# A minibinder for a DUF101 protein, side chain by side chain

The surface this binder covers combines a strand at the target's C-terminal end with the face of a neighboring helix. The strand offers backbone hydrogen bonds, and both elements offer side chains to pack against. The target is a DUF101-domain-containing protein from core chlorophytes, and the binder has 63 residues.

Target sequence: MLLAGGSNLEEAFANAGLGMYNYMTPLTEIVPSCTWDFEVEGHDEQSLLYNFLDELLFVFSTDLLVCCELEVLHLDRETWKIRACGKGENFVRGQHASGTEIKAITYSAMQITEKDNDAEVFVIVDI

Starting binder sequence: NSLYIFAGKNGAVLFVDLDKDTGRITAYLFKDNKLKKLLDIKASDEEEAMKIIEELKEYAKEQ

Predicted structure:
Amino acid sequence: MLLAGGSNLEEAFANAGLGMYNYMTPLTEIVPSCTWDFEVEGHDEQSLLYNFLDELLFVFSTDLLVCCELEVLHLDRETWKIRACGKGENFVRGQHASGTEIKAITYSAMQITEKDNDAEVFVIVDI
Amino acid sequence: NSLYIFAGKNGAVLFVDLDKDTGRITAYLFKDNKLKKLLDIKASDEEEAMKIIEELKEYAKEQ
Repeated sequence: MLLAGGSNLEEAFANAGLGMYNYMTPLTEIVPSCTWDFEVEGHDEQSLLYNFLDELLFVFSTDLLVCCELEVLHLDRETWKIRACGKGENFVRGQHASGTEIKAITYSAMQITEKDNDAEVFVIVDI
Repeated sequence: NSLYIFAGKNGAVLFVDLDKDTGRITAYLFKDNKLKKLLDIKASDEEEAMKIIEELKEYAKEQ
């Protein structure tokens, strides 16, 4: 159960992503030496959150990339696209501590709430 | 196990690991790039587990 927030959805999504990475490996040990940009797309608010978090898992599982800094630069509510920028480095066994592997994002009980200056996301992931 | 992730104001992220078979709840708070263990207990049933989770969500919002 992942509950992330911020003053807007952009911050809540970014905080959820960082929290998810930190659960897998402590971010205090990650150096923001590399920068990469990415885009994700959905068809509604929930699918956008799902695809955003799933992209972060995919990059970690395939390229071992871990962000210690993550920013949602643009969240388009008409096209349901996110443009984001991550900073971090490759995970290296023996250098970076291992936490718990997150296997999948789920739609179970997913909730996204946005008010003026208060955005919250709630997600259940499989571990 | 299911991991409940709640992120609220101030950038704090609550993690709740619920083992549905045993009722074990382990909760962590992530804030300022640090992870802090909040509790590690066993709930007697699902109703108690959800109540504990709601209390943790309120605590996380205050951080």

Nothing here has been assayed: all structures and effects on binding are a model's predictions.

At the start, the binder's first strand contacts both ends of the target chain, while binder Phe15, Tyr28 and Phe30 cover the helix around target Gly19 and Tyr23. Every substitution is made in the binder, on the best design so far, called the parent.

## Design 1: Ile5 to Leu

Ile5, in the first strand, touches target Met1, Leu2 and Val125, and its backbone bonds to target Met1 through Leu3 and Val123. Does leucine here weaken binding?

Result: No, predicted binding looks unaffected, and the parent stays. Leu5 keeps the bond to target Val123 and now rests on target Ala16, while binder Asn1 loses its bond to target Ile127. A similarly sized aliphatic side chain seems acceptable.

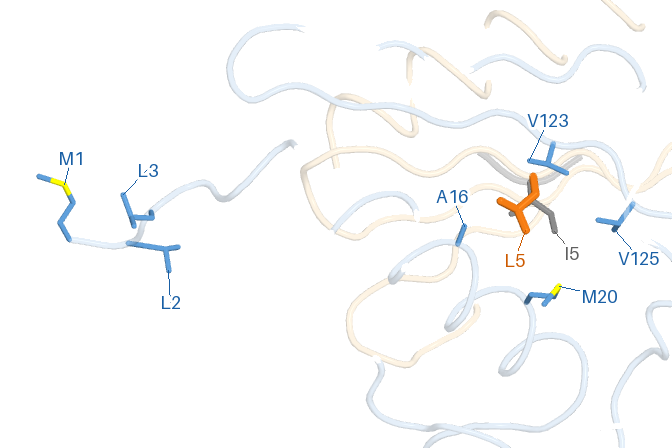
Ile5 (gray) to Leu (orange), with target residues including Ala16, Val123 and Val125 in blue. Each close-up shows one of several predicted models, with close polar atoms joined by dashes; the discussion ignores those that don't recur across predictions.

## Design 2: Asp17 to Asn

Asp17, in the second strand, only grazes target Tyr23 and Ile127. Does its neutral counterpart, asparagine, strengthen the binder's hold?

Result: No, predicted binding stays roughly where it was, so Asp17 remains. The variant cannot be placed reliably, leaving no contacts to interpret.

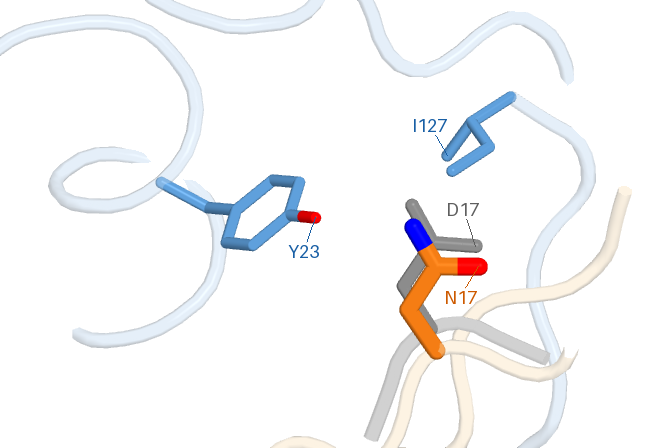
Asp17 to Asn, with target Tyr23 and Ile127.

## Design 3: Leu3 to Phe

Leu3, in the first strand, lies against target Tyr23, Val125 and Ile127. Does a variant with the larger phenylalanine outperform the parent at binding?

Result: No, they are predicted to perform alike, and Leu3 stays. The variant's position is uncertain, so how the ring fits is unknown.

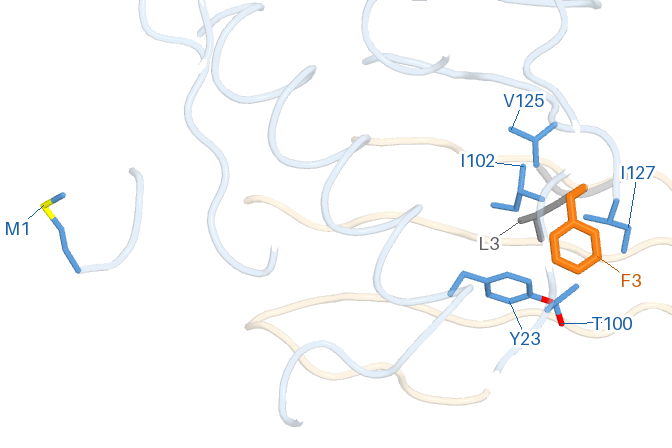
Leu3 to Phe, with target Tyr23, Val125 and Ile127.

## Design 4: Tyr4 to Gly and Phe30 to Tyr

First-strand Tyr4 contacts target Met1, Phe122 and Ile124, while third-strand Phe30 covers target Gly19 and Asn22. Does changing them to glycine and tyrosine, respectively, weaken binding?

Result: No, computed binding looks unchanged, and neither is kept. Gly4 only skims the target strand, Tyr30 retains both helix contacts, and binder Asn33 meets target Thr28. The Tyr4 ring may be dispensable, or the substitutions may offset each other.

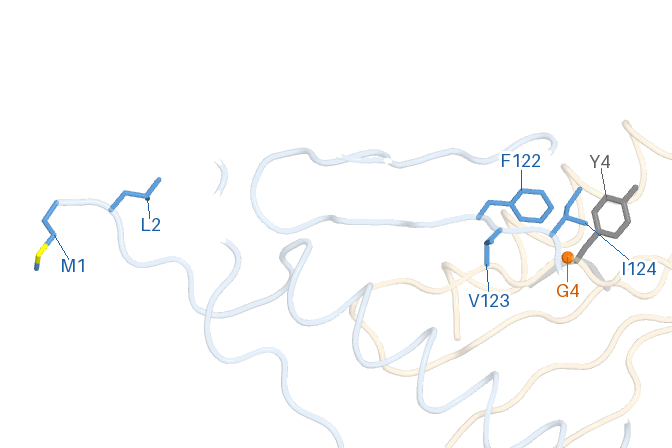
Tyr4 to Gly, with target Phe122, Val123 and Ile124.

## Design 5: Ser2 to Thr

Ser2, in the first strand, brushes target Met1, Ile124 and Val125. Does threonine strengthen the hold on the target?

Result: No, modelled binding stays about level, and the parent stands. Although binder Phe30 picks up target Leu18, Thr2 itself hardly reaches the target, so an added methyl group probably offers little.

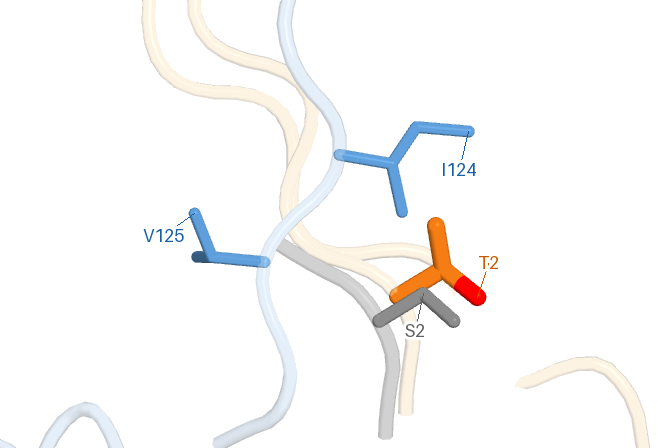
Ser2 to Thr, with target Ile124 and Val125.

## Design 6: Ala7 to Arg

Ala7, late in the first strand, sits against target Leu3 and Ala4 and bonds to their backbone. Does the arginine variant outperform the parent?

Result: No, it is predicted to underperform and is dropped. No dependable structure emerges, but a long, charged side chain plausibly lacks room where a methyl group fits.

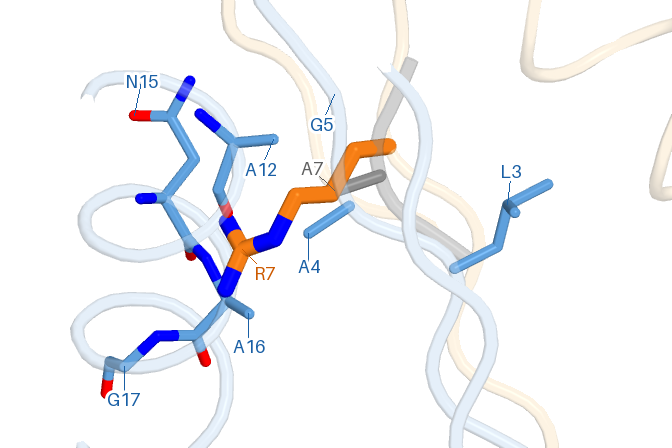
Ala7 to Arg, laid onto the parent's pose, with target Leu3, Ala4, Asn15 and Ala16.

## Design 7: Leu14 to Ala

Leu14, in the second strand, has only glancing contact with target Met1, Leu2 and Leu3. Does trimming it to alanine weaken binding?

Result: No, predicted binding looks unaffected, and the parent is retained. Ala14 makes no lasting target contact, suggesting a peripheral position. Elsewhere, binder Lys57 hydrogen-bonds to target Gln111 and binder Lys61 leans on target Glu120, without evident benefit.

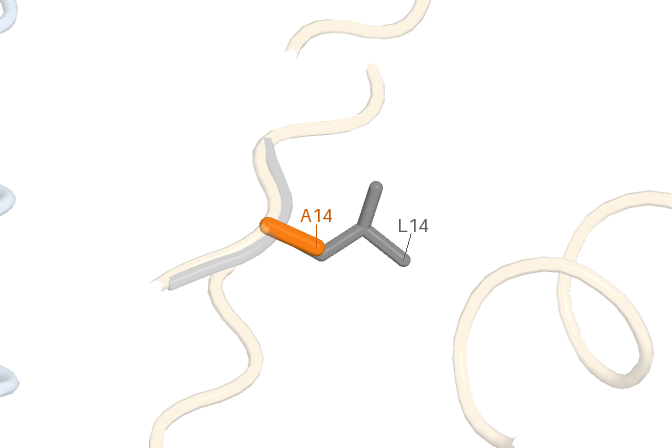
Leu14 to Ala, with no target residue close enough to draw.

## Design 8: Leu14 to Tyr

The same leucine, at the fringe of the target's N-terminus, now becomes tyrosine. Does the larger side chain strengthen the binder's grip?

Result: No, computed binding stays much the same, and Leu14 remains. The variant's placement is unresolved, but similar outcomes for alanine and tyrosine suggest that size matters little here.

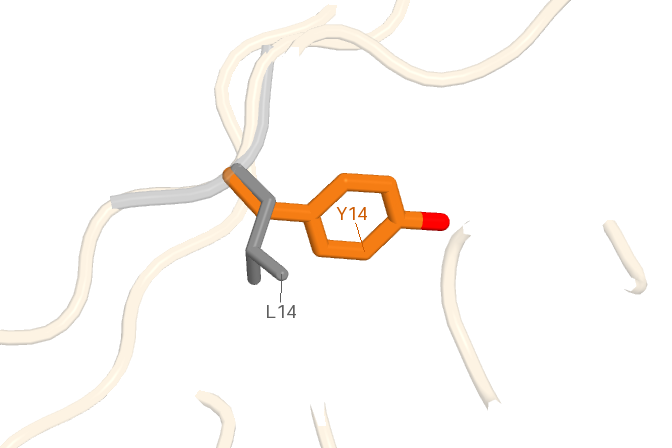
Leu14 to Tyr, with no target residue within drawing range.

## Design 9: Lys9 to Asn

Lys9, in the loop after the first strand, rests against target Asp118. Does the asparagine variant outperform the parent at binding?

Result: Yes, it is predicted to outperform, and it becomes the parent. Asn9 hydrogen-bonds to target Asn8 and to the backbone of target Asn117 and Ala119, while binder Ala7 and Gly8 engage target Asn15. A short amide can both donate and accept hydrogen bonds, which probably anchors this loop better than a flexible lysine does.

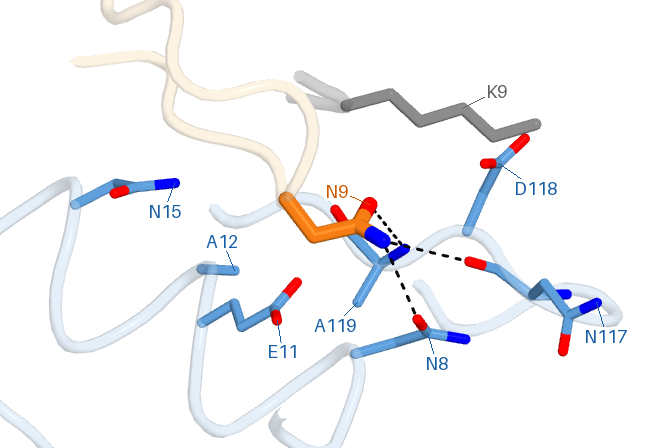
Lys9 to Asn, with the earlier binder laid onto the variant's pose beside target Asn8, Asn117, Asp118 and Ala119.

## Design 10: Lys57 to Arg

Lys57, on the binder's helix, has no persistent target contact in this parent. Does arginine here weaken binding?

Result: No, it strengthens predicted binding and is carried forward. Arg57 forms a salt bridge with target Glu120, although binder Tyr28 loses touch with target Tyr23. Since the charge is unchanged, arginine's reach and broad guanidinium group are the likely advantage.

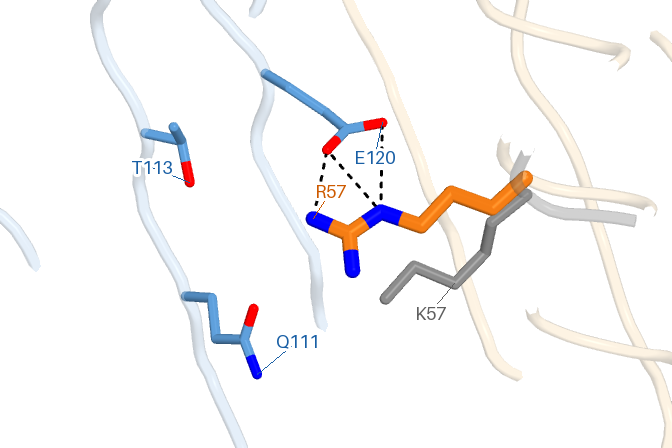
Lys57 to Arg, with target Gln111, Thr113 and Glu120.

## Design 11: Ile5 to Trp

Ile5 now nestles against target Val123 and Val125, with a backbone bond to the former. Does tryptophan strengthen the binder's hold?

Result: No, predicted binding gets far weaker, so Ile5 stays. The variant has no trustworthy placement. Given that leucine is tolerated in the starting design, the likely trouble is bulk, which could push the paired strands apart.

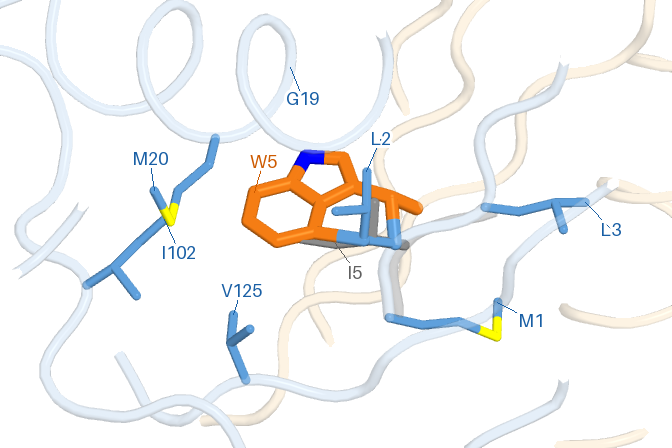
Ile5 to Trp, with target Gly19, Met20 and Val125.

## Design 12: Arg57 to Ser

Arg57 reaches from the binder's helix to pair with target Glu120. Does the serine variant outperform the parent?

Result: No, it underperforms in the prediction, and Arg57 is kept. Ser57 has no stable contact with the target. Binder Phe30 also loses target Leu18, while binder Asn9 and Tyr28 gain contacts. As with lysine, the missing salt bridge probably explains the difference.

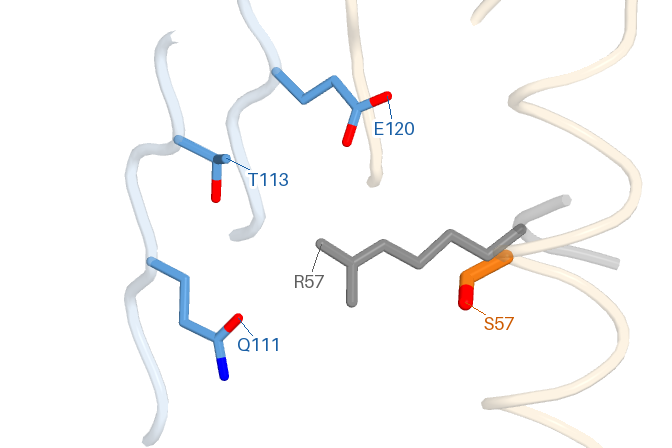
Arg57 to Ser, with target Gln111, Thr113 and Glu120.

## Design 13: Ser2 to Arg and Asn10 to His

Ser2 skims the target strand from Ile124 to Ile127, and binder loop residue Asn10 just reaches target Asn15. Do arginine at position 2 and histidine at position 10 weaken binding?

Result: No, together they strengthen modelled binding, and both enter the parent. Arg2 hydrogen-bonds to target Ser108 and lies along target Ile124. His10 hydrogen-bonds to target Asp118 and the backbone of target Asn117. Binder Asn9, Tyr28 and Asn33 also gain packing. The pair may secure both ends of the first strand, but neither substitution can be credited alone.

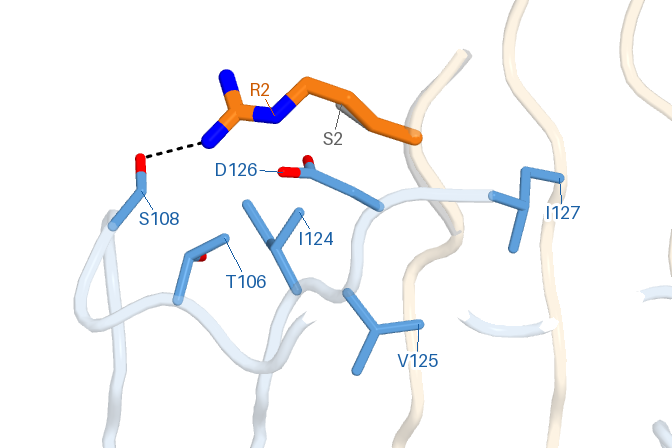
Ser2 to Arg, with target Ser108, Ile124 and Asp126.

## Design 14: Leu3 to Val and Asn9 to Ser

Leu3 contacts target Tyr23, Val125 and Ile127, while binder Asn9 bonds to target Asn8, Asn117 and Ala119. Does shortening them to valine and serine strengthen the hold?

Result: No, predicted binding gets much weaker, and both are discarded. Val3 keeps its backbone bond to target Val125 but no longer packs against it. Ser9 bonds to target Asp118 and Ala119, losing the bonds to target Asn8 and Asn117. Binder His10, Tyr28 and Asn33 lose contacts too. Shorter reach is a plausible cause, at either position or both.

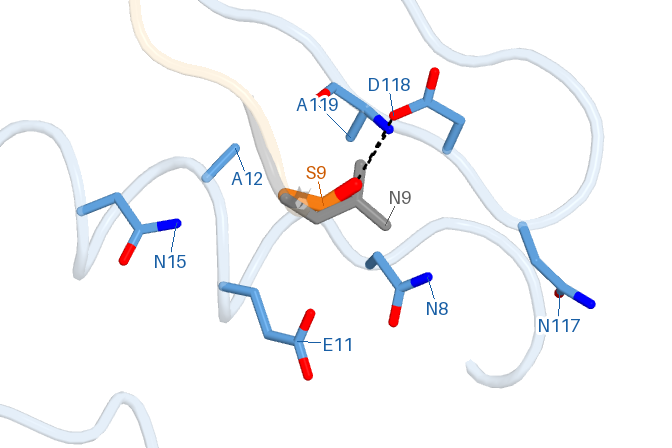
Asn9 to Ser, with target Asn8, Asn117, Asp118 and Ala119.

## Design 15: Asn1 to Gly

Asn1 opens the first strand, touching target Ile127 and bonding to its backbone. Does the glycine variant outperform the parent?

Result: Yes, it is computed to bind better and takes over as parent. Gly1 keeps just the backbone bond. Binder Arg57 adds packing against target Glu120, whose salt bridge to binder Lys61 disappears. These contacts do not clearly explain the gain.

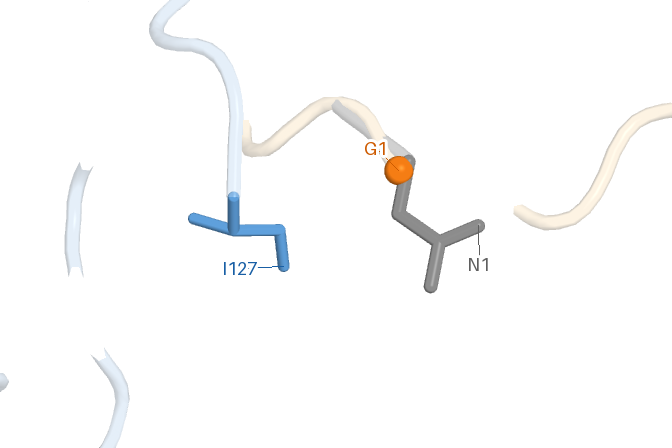
Asn1 to Gly, with target Ile127.

## Design 16: Ala7 to Asn

In this parent, Ala7 faces target Ala16 and shares a backbone bond with target Val121. Does asparagine here weaken binding?

Result: Yes, predicted binding falls sharply, and Ala7 stays. The variant's arrangement is uncertain, but this outcome and that of arginine suggest a tight site unsuited to larger, polar side chains.

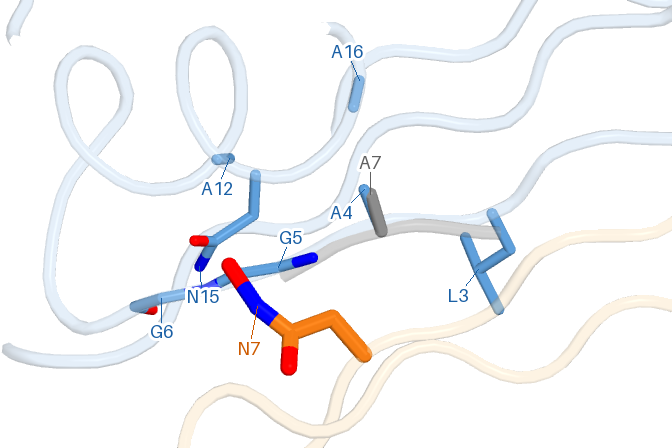
Ala7 to Asn, with target Ala12, Asn15 and Ala16.

## Design 17: Lys61 to Arg

Lys61, near the end of the binder's helix, now only grazes target Glu120. Does arginine strengthen the binder's grip?

Result: No, expected binding stays roughly where it was, so Lys61 remains. Arg61 forms a salt bridge with target Glu120, but binder Arg57 loses its packing there. The arginines may be competing for the same partner.

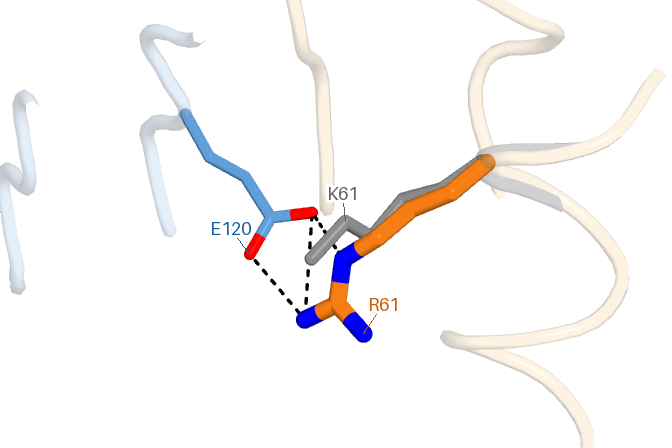
Lys61 to Arg, with target Glu120.

## Design 18: Asn33 to Met

Asn33, in a binder loop, touches target Leu27 and hydrogen-bonds to the backbone of target Cys68. Does the methionine variant outperform the parent?

Result: No, they perform alike in the model, and the parent stands. Met33 lies against both target residues without the hydrogen bond. Binder Lys61 regains its bridge to target Glu120, while binder Phe30 loses target Leu27. Gains and losses seem to cancel.

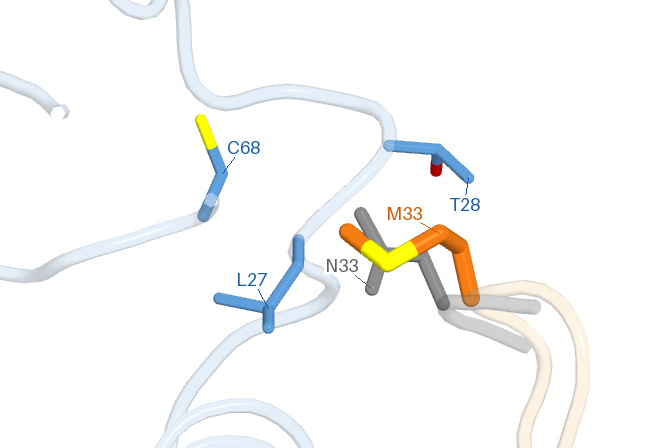
Asn33 to Met, with target Leu27, Thr28 and Cys68.

## The substitutions together

The best overall is Design 15, carrying Asn1 to Gly, Ser2 to Arg, Lys9 to Asn, Asn10 to His and Lys57 to Arg. It is predicted to bind far better than the starting binder, and its interface is modelled with confidence.

Final binder sequence: GRLYIFAGNHGAVLFVDLDKDTGRITAYLFKDNKLKKLLDIKASDEEEAMKIIEELREYAKEQ

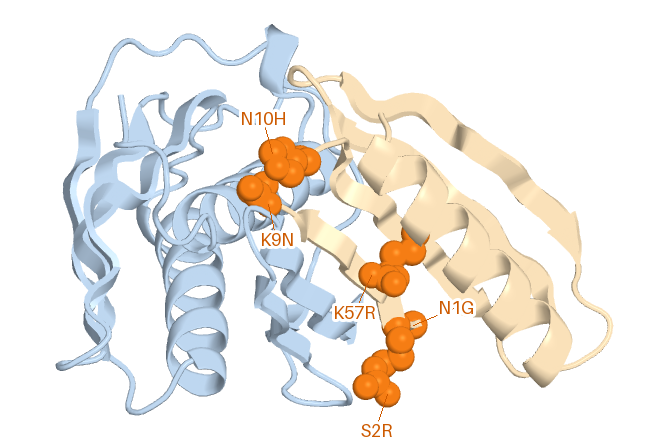
The whole final complex, with the target pale blue, the binder pale orange and side chains that differ from the start as orange spheres.

## What does this target want from a binder?

The predictions favor a strand whose backbone, at binder positions 1, 3, 5 and 7, pairs with target Ile127, Val125, Val123 and Val121. Along it they favor glycine at 1, medium aliphatic side chains at 3 and 5, and a small alanine at 7, opposite target Ala16. Beside this strand, binder Phe15, Tyr28 and Phe30 cover the target helix with aromatic rings, though their individual importance is untested.

Polar contacts complete the modelled interface. The predictions prefer asparagine at binder position 9, bonding to the target loop from Asn117 to Ala119, and arginine at 57, pairing with target Glu120. Binder Arg2 and His10 are favored as a pair.

The predictions argue against tryptophan at binder position 5, larger polar residues at 7, serine at 57, and shortening 3 and 9 together. They show little to gain from the substitutions tried at 14, 17, 33 and 61, even where a new contact appears.